The target is a DUF3293 domain-containing protein from Burkholderiales: MNVLPPALLRAYEETEYHVGGDTPLVLRIGQHSAALKALHQRYAVACSAVLTAANPHSQLHDPASNALRQRGLAHDIAALGLPCVDARGQHPANGWPAEASFWVPGIDIQMARQLGMRWEQNAFVFCGADAVARLVLPGCGKPGSKA

The starting design is an 88-residue minibinder: MLSKEEIDKLSNKELKRLFFKLAQIFNKRFAKGKSDDEISEKILKQLKYVLERLKNSKDSDAEFFEFIELQHHNKRIKKLFKEVLKKQ

Here is the predicted structure of the unmutated complex.
């Protein structure tokens, strides 16, 4: 199983994941979020994910191309019958354009992984019952795979 | 597009953002076959200048250059990288 280049992995780990809506919050990889735990309780869910279709394979695409991909992802989420809350990923320092994203309460990790693979994403954010945001690589998770 | 004087006032964070903005504009023009016109040449000159400023600043820029080299670049932008990094 291929791992991400270190510079790319560090960029994902340093990124701030802003969840919108009427109770906005910021998720950071590896950190517990009391605000997220409360939001899970409000939605009556045990898990959630932050997903994007923008910039497949971590390659920079123009805004119109990314907007089209995001609409496709939103359609997929709606087809699952799940809520779709606007979010964005923003690195604080490296100048990479913010990536429009969706916070998806109630999505399980396997479905989030399938969407990540469908939209050619190197990584997505998954938040379990412990309300800790974790980076997940969609191609890693089969039996026998190593992190 | 910004003047040279405006670019000279930018922080490294702002220069990195400008790099990605200019790259997005140029990549769109390249995909449309417009990469040799006057506007595209001005964009490339600014891209080169921004890269030179970032290389010479030394502020965590080795990590930035490692990050942007992971991008698939068209031949015009690859040439700029060779020119700037060759001056090591």
């Amino acid at each position: 199983m291929n791992v991400l280049p270190p510079a790319l992995l560090r960029a994902y780990e340093e990124t701030e994941y802003h969840v919108g809506g009427d109770t906005p919050l910021v998720l950071r990889i590896g950190q517990h979020s009391a605000a997220l735990k409360a939001l899970h309780q409000r939605y009556a869910v045990a898990c959630s994910a932050v997903l994007t279709a923008a910039n497949p394979h971590s390659q920079l695409h123009d805004p119109a191309s990314n907007a089209l991909r995001q609409r496709g992802l939103a359609h997929d989420i709606a087809a699952l019958g799940l809520p779709c809350v606007d979010a964005r990923g923003q690195h604080p320092a490296n100048g990479w354009p913010a990536e429009a994203s969706f916070w998806v309460p109630g999505i399980d990790i396997q479905m989030a992984r399938q969407l990540g693979m469908r939209w050619e994403q190197n990584a997505f954010v998954f938040c379990g019952a412990d309300a800790v945001a974790r980076l997940v690589l969609p191609g890693c998770g089969k039996p026998g795979s190593k992190a | 597009m910004l003047s040279k004087e405006e670019i000279d006032k930018l922080s490294n964070k702002e220069l990195k953002r400008l790099f990605f903005k200019l790259a997005q504009i140029f990549n769109k023009r390249f995909a449309k076959g417009k990469s040799d016109d006057e506007i595209s040449e001005k964009i490339l000159k600014q891209l080169k200048y921004v890269l030179e400023r970032l290389k010479n600043s030394k502020d965590s820029d080795a990590e930035f250059f490692e990050f942007i080299e992971l991008q698939h670049h068209n031949k015009r932008i690859k040439k700029l990288f060779k020119e700037v990094l060759k001056k090591q």

The site comprises a target helix carrying Ala7, Leu8, Arg10 and Ala11, and two target loops, around Leu60 and Trp96. The binder meets it mainly through helices 2 and 4. All structures and binding effects described here are predicted by computation; none is measured in a laboratory.

## Variant 1

Q: Do F67D and Q71R together improve binding, or are they a liability?

A: They are predicted to be a severe liability against the starting design. In binder helix 4, Phe67 originally rests on target Ala11 and Trp96, while Gln71 hydrogen-bonds to the target backbone at Ser58 and Leu60. The variant has no reliable placement. Burying aspartate against nonpolar groups may be costly, but neither replacement is isolated.

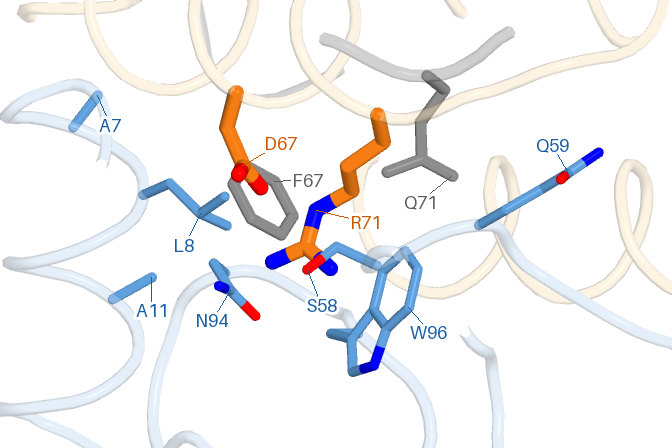
F67D and Q71R, old side chains gray and new orange, with target residues including Ala11, Ser58 and Trp96 in blue. Throughout, dashed lines are the polar contacts of just the one model drawn; a bond that most other predictions lack is treated as absent in the text.

## Variant 2

Q: If F20H and Q71R were the only differences from the starting design, would binding remain the same?

A: No, it is predicted to increase, and both carry forward. Binder Arg71 keeps glutamine's contacts with target Ser58 and Trp96, reaches target Leu8 and forms a salt bridge with target Glu99, a plausible benefit of its length and charge. In helix 2, binder His20 gives up phenylalanine's contact with target Leu60 but hydrogen-bonds to the target backbone at Asn94.

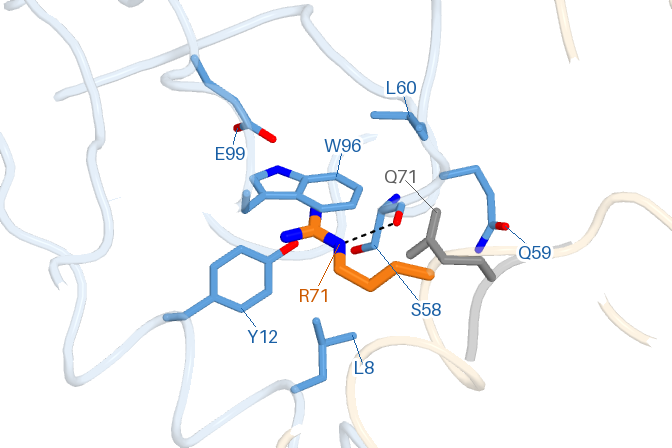
Q71R with target Leu8, Ser58, Trp96 and Glu99.

## Variant 3

Q: Would the A23P variant bind better or worse than the best design so far?

A: Far worse, by prediction. Binder Ala23 only grazes target Leu60, yet the variant finds no convincing fit. Proline lacks a backbone hydrogen-bond donor and probably distorts helix 2.

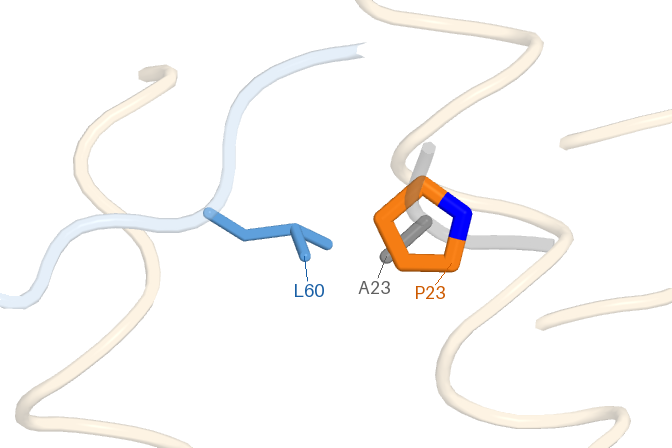
A23P beside target Leu60.

## Variant 4

Q: How would you describe the impact of R71N on binding?

A: Strongly negative, as modelled, with no dependable bound arrangement. Short, neutral asparagine probably cannot reproduce arginine's packing against target Leu8 and Trp96, and it cannot form the salt bridge to target Glu99.

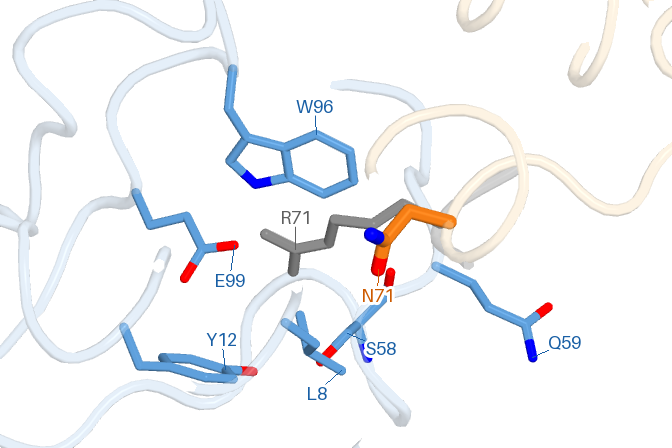
R71N with target Leu8, Trp96 and Glu99.

## Variant 5

Q: Is the variant with Q24I and R71I predicted to improve on the best design so far?

A: No, it is a large step backward. Binder Ile24, in helix 2, still touches target Leu60 but loses glutamine's hydrogen bond to the target backbone at His61. Binder Ile71 retains only its packing on target Trp96. Nonpolar contact apparently cannot replace these polar links.

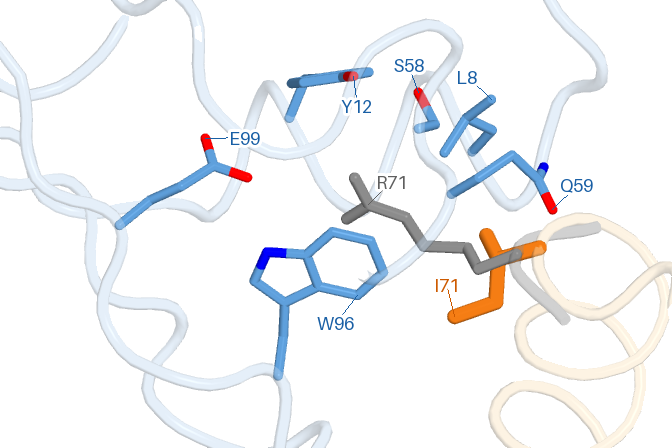
R71I with target Ser58, Trp96 and Glu99.

## Variant 6

Q: If E63R and R71H were made, would binding suffer?

A: Yes, predicted binding suffers greatly, and the binder's placement becomes uncertain. Binder Glu63, in helix 4, pairs with target Arg10, which an arginine would likely repel. Binder His71, shorter and mostly neutral, probably forfeits the bridge to target Glu99. Either could be responsible.

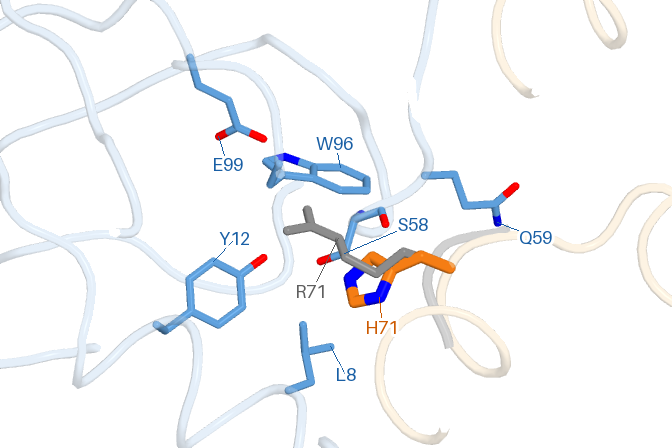
R71H with target Leu8, Trp96 and Glu99.

## Variant 7

Q: Does H72I improve binding, or is it a liability?

A: It is a major predicted liability here. Both side chains at this binder loop position lie against target Leu60. Binder His20 shifts its hydrogen bond from target Asn94 to Gly95, but the contacts do not explain so large a drop.

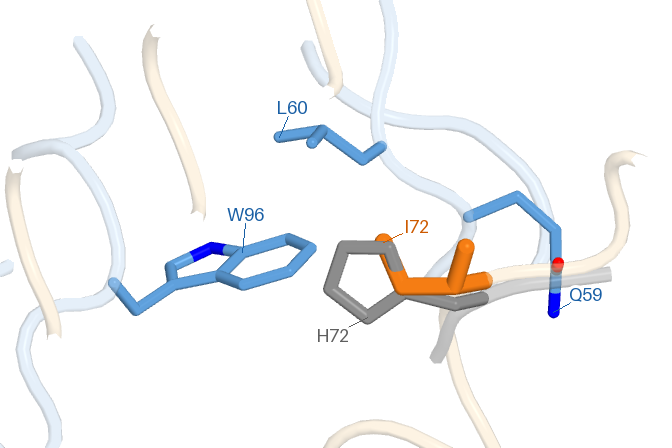
H72I with target Gln59, Leu60 and Trp96.

## Variant 8

Q: If R17K, A31R and F67Y were the only differences from the best design so far, would binding remain the same?

A: No, computed binding increases, and all three are kept. In binder helix 2, Lys17 settles against target Gly95, which arginine only brushes, and Arg31 forms a salt bridge with target Asp62, beyond alanine's reach. Binder Tyr67 preserves the ring's packing and adds a hydrogen bond to target Asn94. The credit cannot be divided among them.

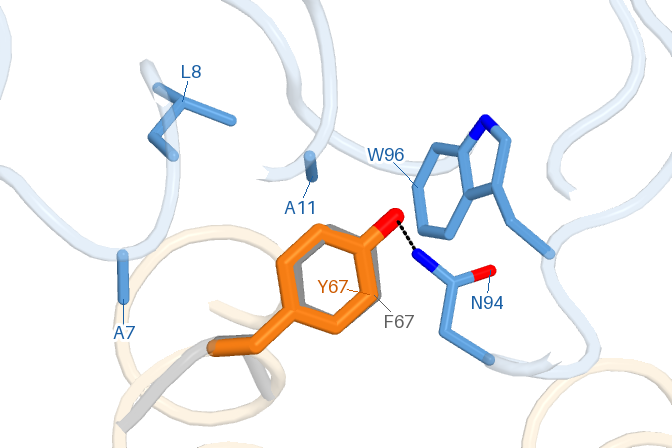
F67Y with target Ala11, Asn94 and Trp96.

## Variant 9

Q: Would the variant with K17R and H20K bind better or worse than the best design so far?

A: It is expected to bind far worse, and no trustworthy complex emerges. K17R restores a previously tolerated residue, so suspicion falls on binder Lys20, which lacks a ring to lay against target Gly95, Trp96 and Pro97.

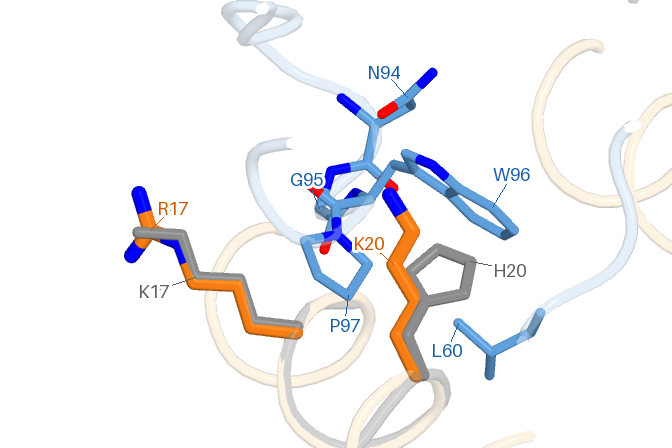
K17R and H20K, overlaid on the earlier design's pose, with target Gly95, Trp96 and Pro97.

## Variant 10

Q: What impact does F81I have on binding?

A: Negligible, by prediction, and it is not kept. Neither side chain at this position in binder helix 5 makes lasting contact with the target.

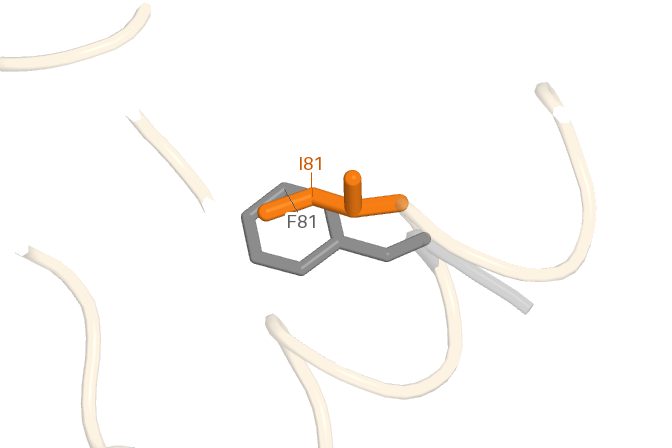
F81I, with no target residue near enough to draw.

## Variant 11

Q: Is K16I predicted to improve on the best design so far?

A: No, it is a major setback, leaving no clear binding position. Binder Lys16, in helix 2, lies against target Asn94. Branched, nonpolar isoleucine may suit that polar loop poorly, though one contact hardly explains the size of the loss.

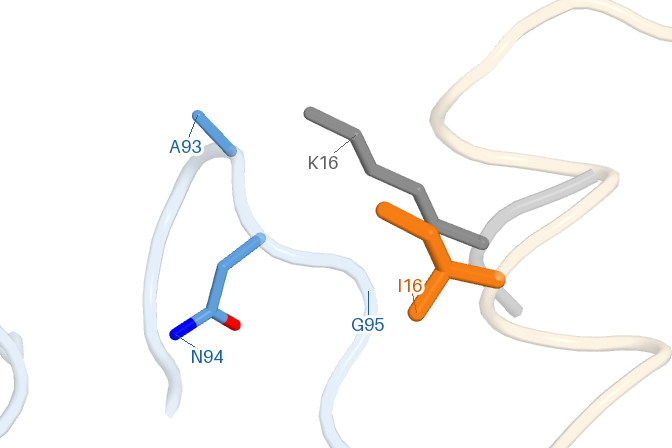
K16I with target Ala93, Asn94 and Gly95.

## Variant 12

Q: If H20F were made, would binding suffer?

A: No, predicted binding improves, and this reversal is kept. Binder Phe20 loses the hydrogen bond to target Asn94 but still covers target Gly95, Trp96 and Pro97, while binder Gln24, Asn27 and His72 gain contacts. Ring packing seems to matter more than that bond, suggesting that Q71R drives the gain in variant 2.

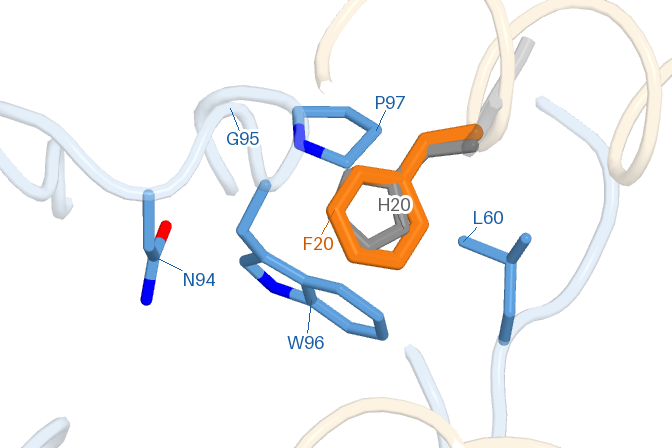
H20F with target Asn94, Gly95, Trp96 and Pro97.

## Variant 13

Q: Does I25M help binding, or is it a liability?

A: It is a liability, as computed. Neither residue steadily touches the target, yet binder Gln24 loses target Pro97, and binder Arg71 loses its bridge to target Glu99. Methionine may shift how helix 2 sits.

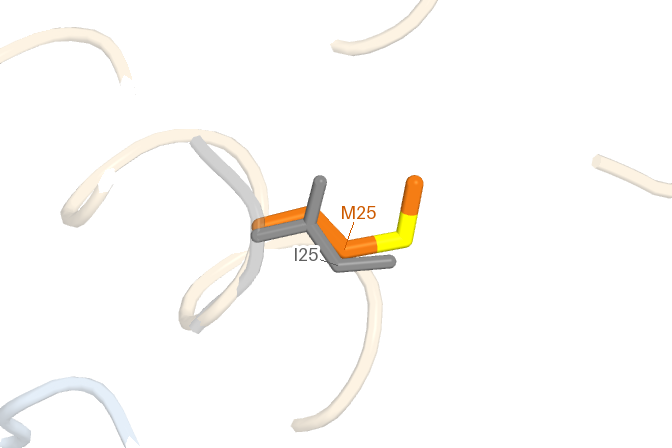
I25M, with no target residue close enough to show.

## Variant 14

Q: If L70T were the only difference from the best design so far, would binding remain the same?

A: No, it is predicted to fall sharply. Binder Thr70 keeps target Pro5 and adds Leu8, but binder positions 70 and 73 lose backbone hydrogen bonds to target Gln59, and the bridge to target Glu99 disappears. Threonine, a poorer helix former, may unsettle the end of helix 4.

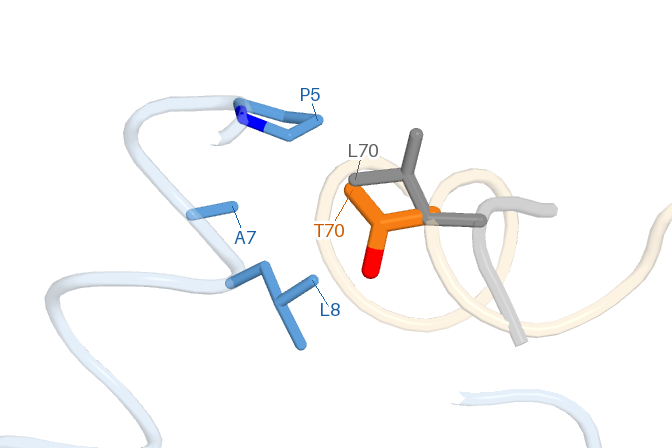
L70T with target Pro5, Ala7 and Leu8.

## Variant 15

Q: Would the I39E variant bind better or worse than the best design so far?

A: Neither; predicted binding is about the same, and it is not adopted. This position in binder helix 3 has no consistent target contact before or after.

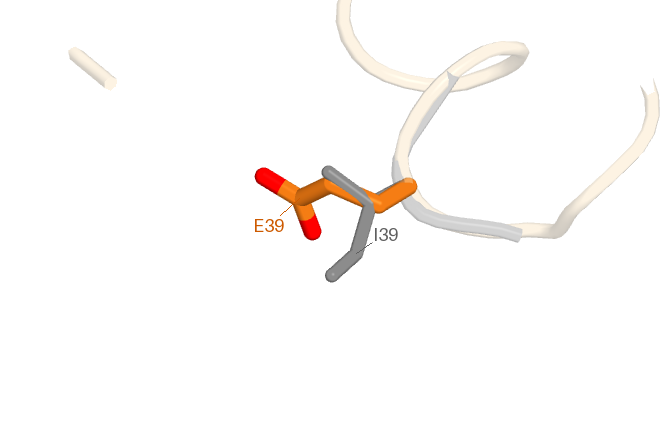
I39E, with no target residue in drawing range.

## Variant 16

Q: How would you describe the combined impact of K17N, F64Y and R71S?

A: Strongly negative for predicted binding. Binder Tyr64 gains packing and a hydrogen bond at target Asn94, but binder Asn17 scarcely reaches target Gly95, and binder Ser71 loses target Leu8, Ser58 and Glu99. Losing arginine plausibly outweighs the gains.

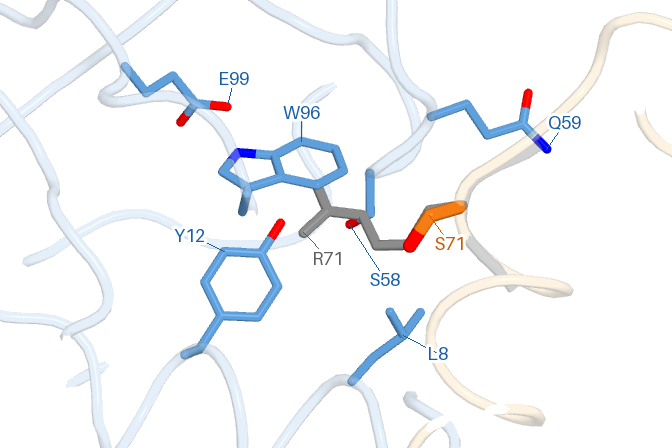
R71S with target Leu8, Ser58, Trp96 and Glu99.

## Variant 17

Q: Are F20Y, F64R and R71F together predicted to improve on the best design so far?

A: No, they are far worse, with no credible fit. Binder Phe71 cannot pair with target Glu99. The new hydroxyl on binder Tyr20, near the target's Trp96 loop, and the charge on binder Arg64 may also contribute.

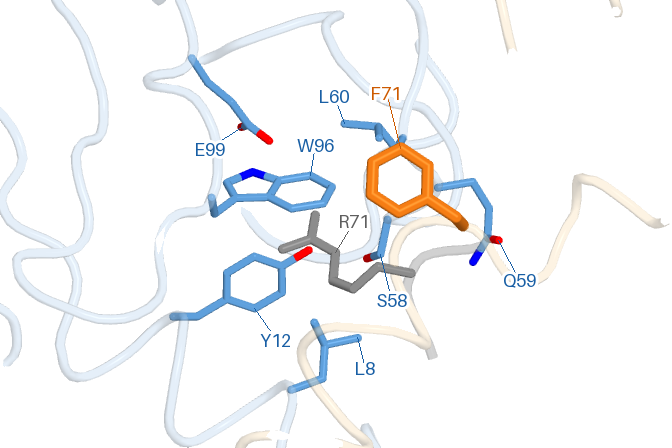
R71F, overlaid on the earlier design's pose, with target Ser58, Trp96 and Glu99.

## Variant 18

Q: If N27L and H72I were made, would binding suffer?

A: No, modelled binding improves, and both are kept. Binder positions 27 and 72 give up hydrogen bonds to target Leu60 and Gln59, respectively, and both new side chains rest on that leucine. They may form a small hydrophobic cluster. H72I alone fares badly in an earlier design, so its effect seems to depend on Leu27 or the intervening replacements.

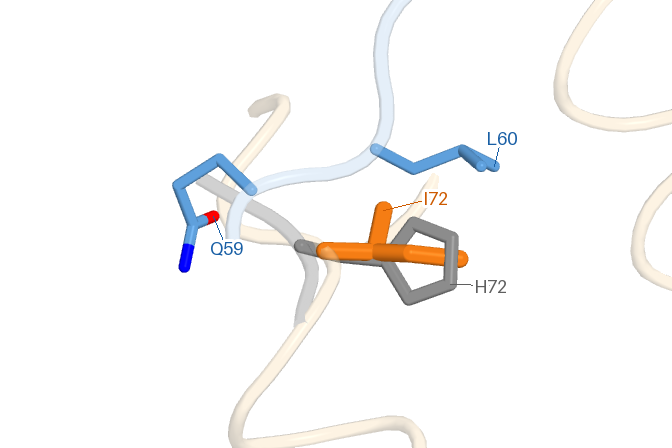
H72I with target Gln59 and Leu60.

## The overall best design

Variant 18 is the best overall, with far better predicted binding than the start. It carries R17K, N27L, A31R, F67Y, Q71R and H72I.

Its sequence is: MLSKEEIDKLSNKELKKLFFKLAQIFLKRFRKGKSDDEISEKILKQLKYVLERLKNSKDSDAEFFEYIELRIHNKRIKKLFKEVLKKQ

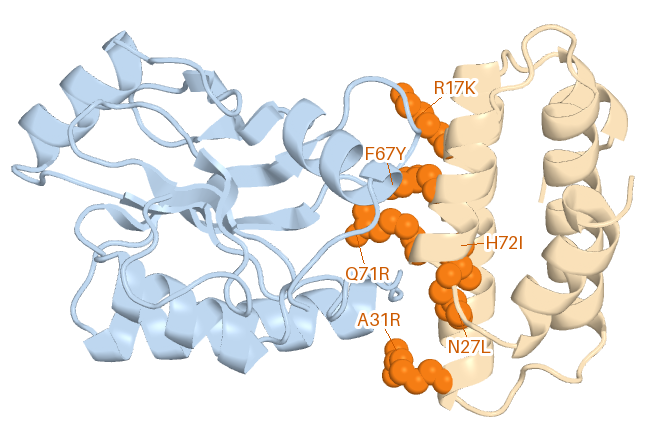
The final complex, target pale blue and binder pale orange, with side chains that differ from the start as orange spheres.

## What this target wants

The predictions favor arginine at binder position 71, lying along target Trp96 and pairing with target Glu99; every variant that replaces it fares far worse. They also favor aromatic rings against that tryptophan, binder Phe20 and Tyr67, and nonpolar binder Leu27 and Ile72 together on target Leu60.

Around this core, the favored design pairs binder Glu63 with target Arg10 and binder Arg31 with target Asp62, and bonds binder Gln24 to the target backbone, though none of these is tested alone. Binder Lys16, Ile25 and Leu70 appear worth preserving. The predictions argue against proline within helix 2 and, less directly, against charged side chains at binder positions 20 and 67.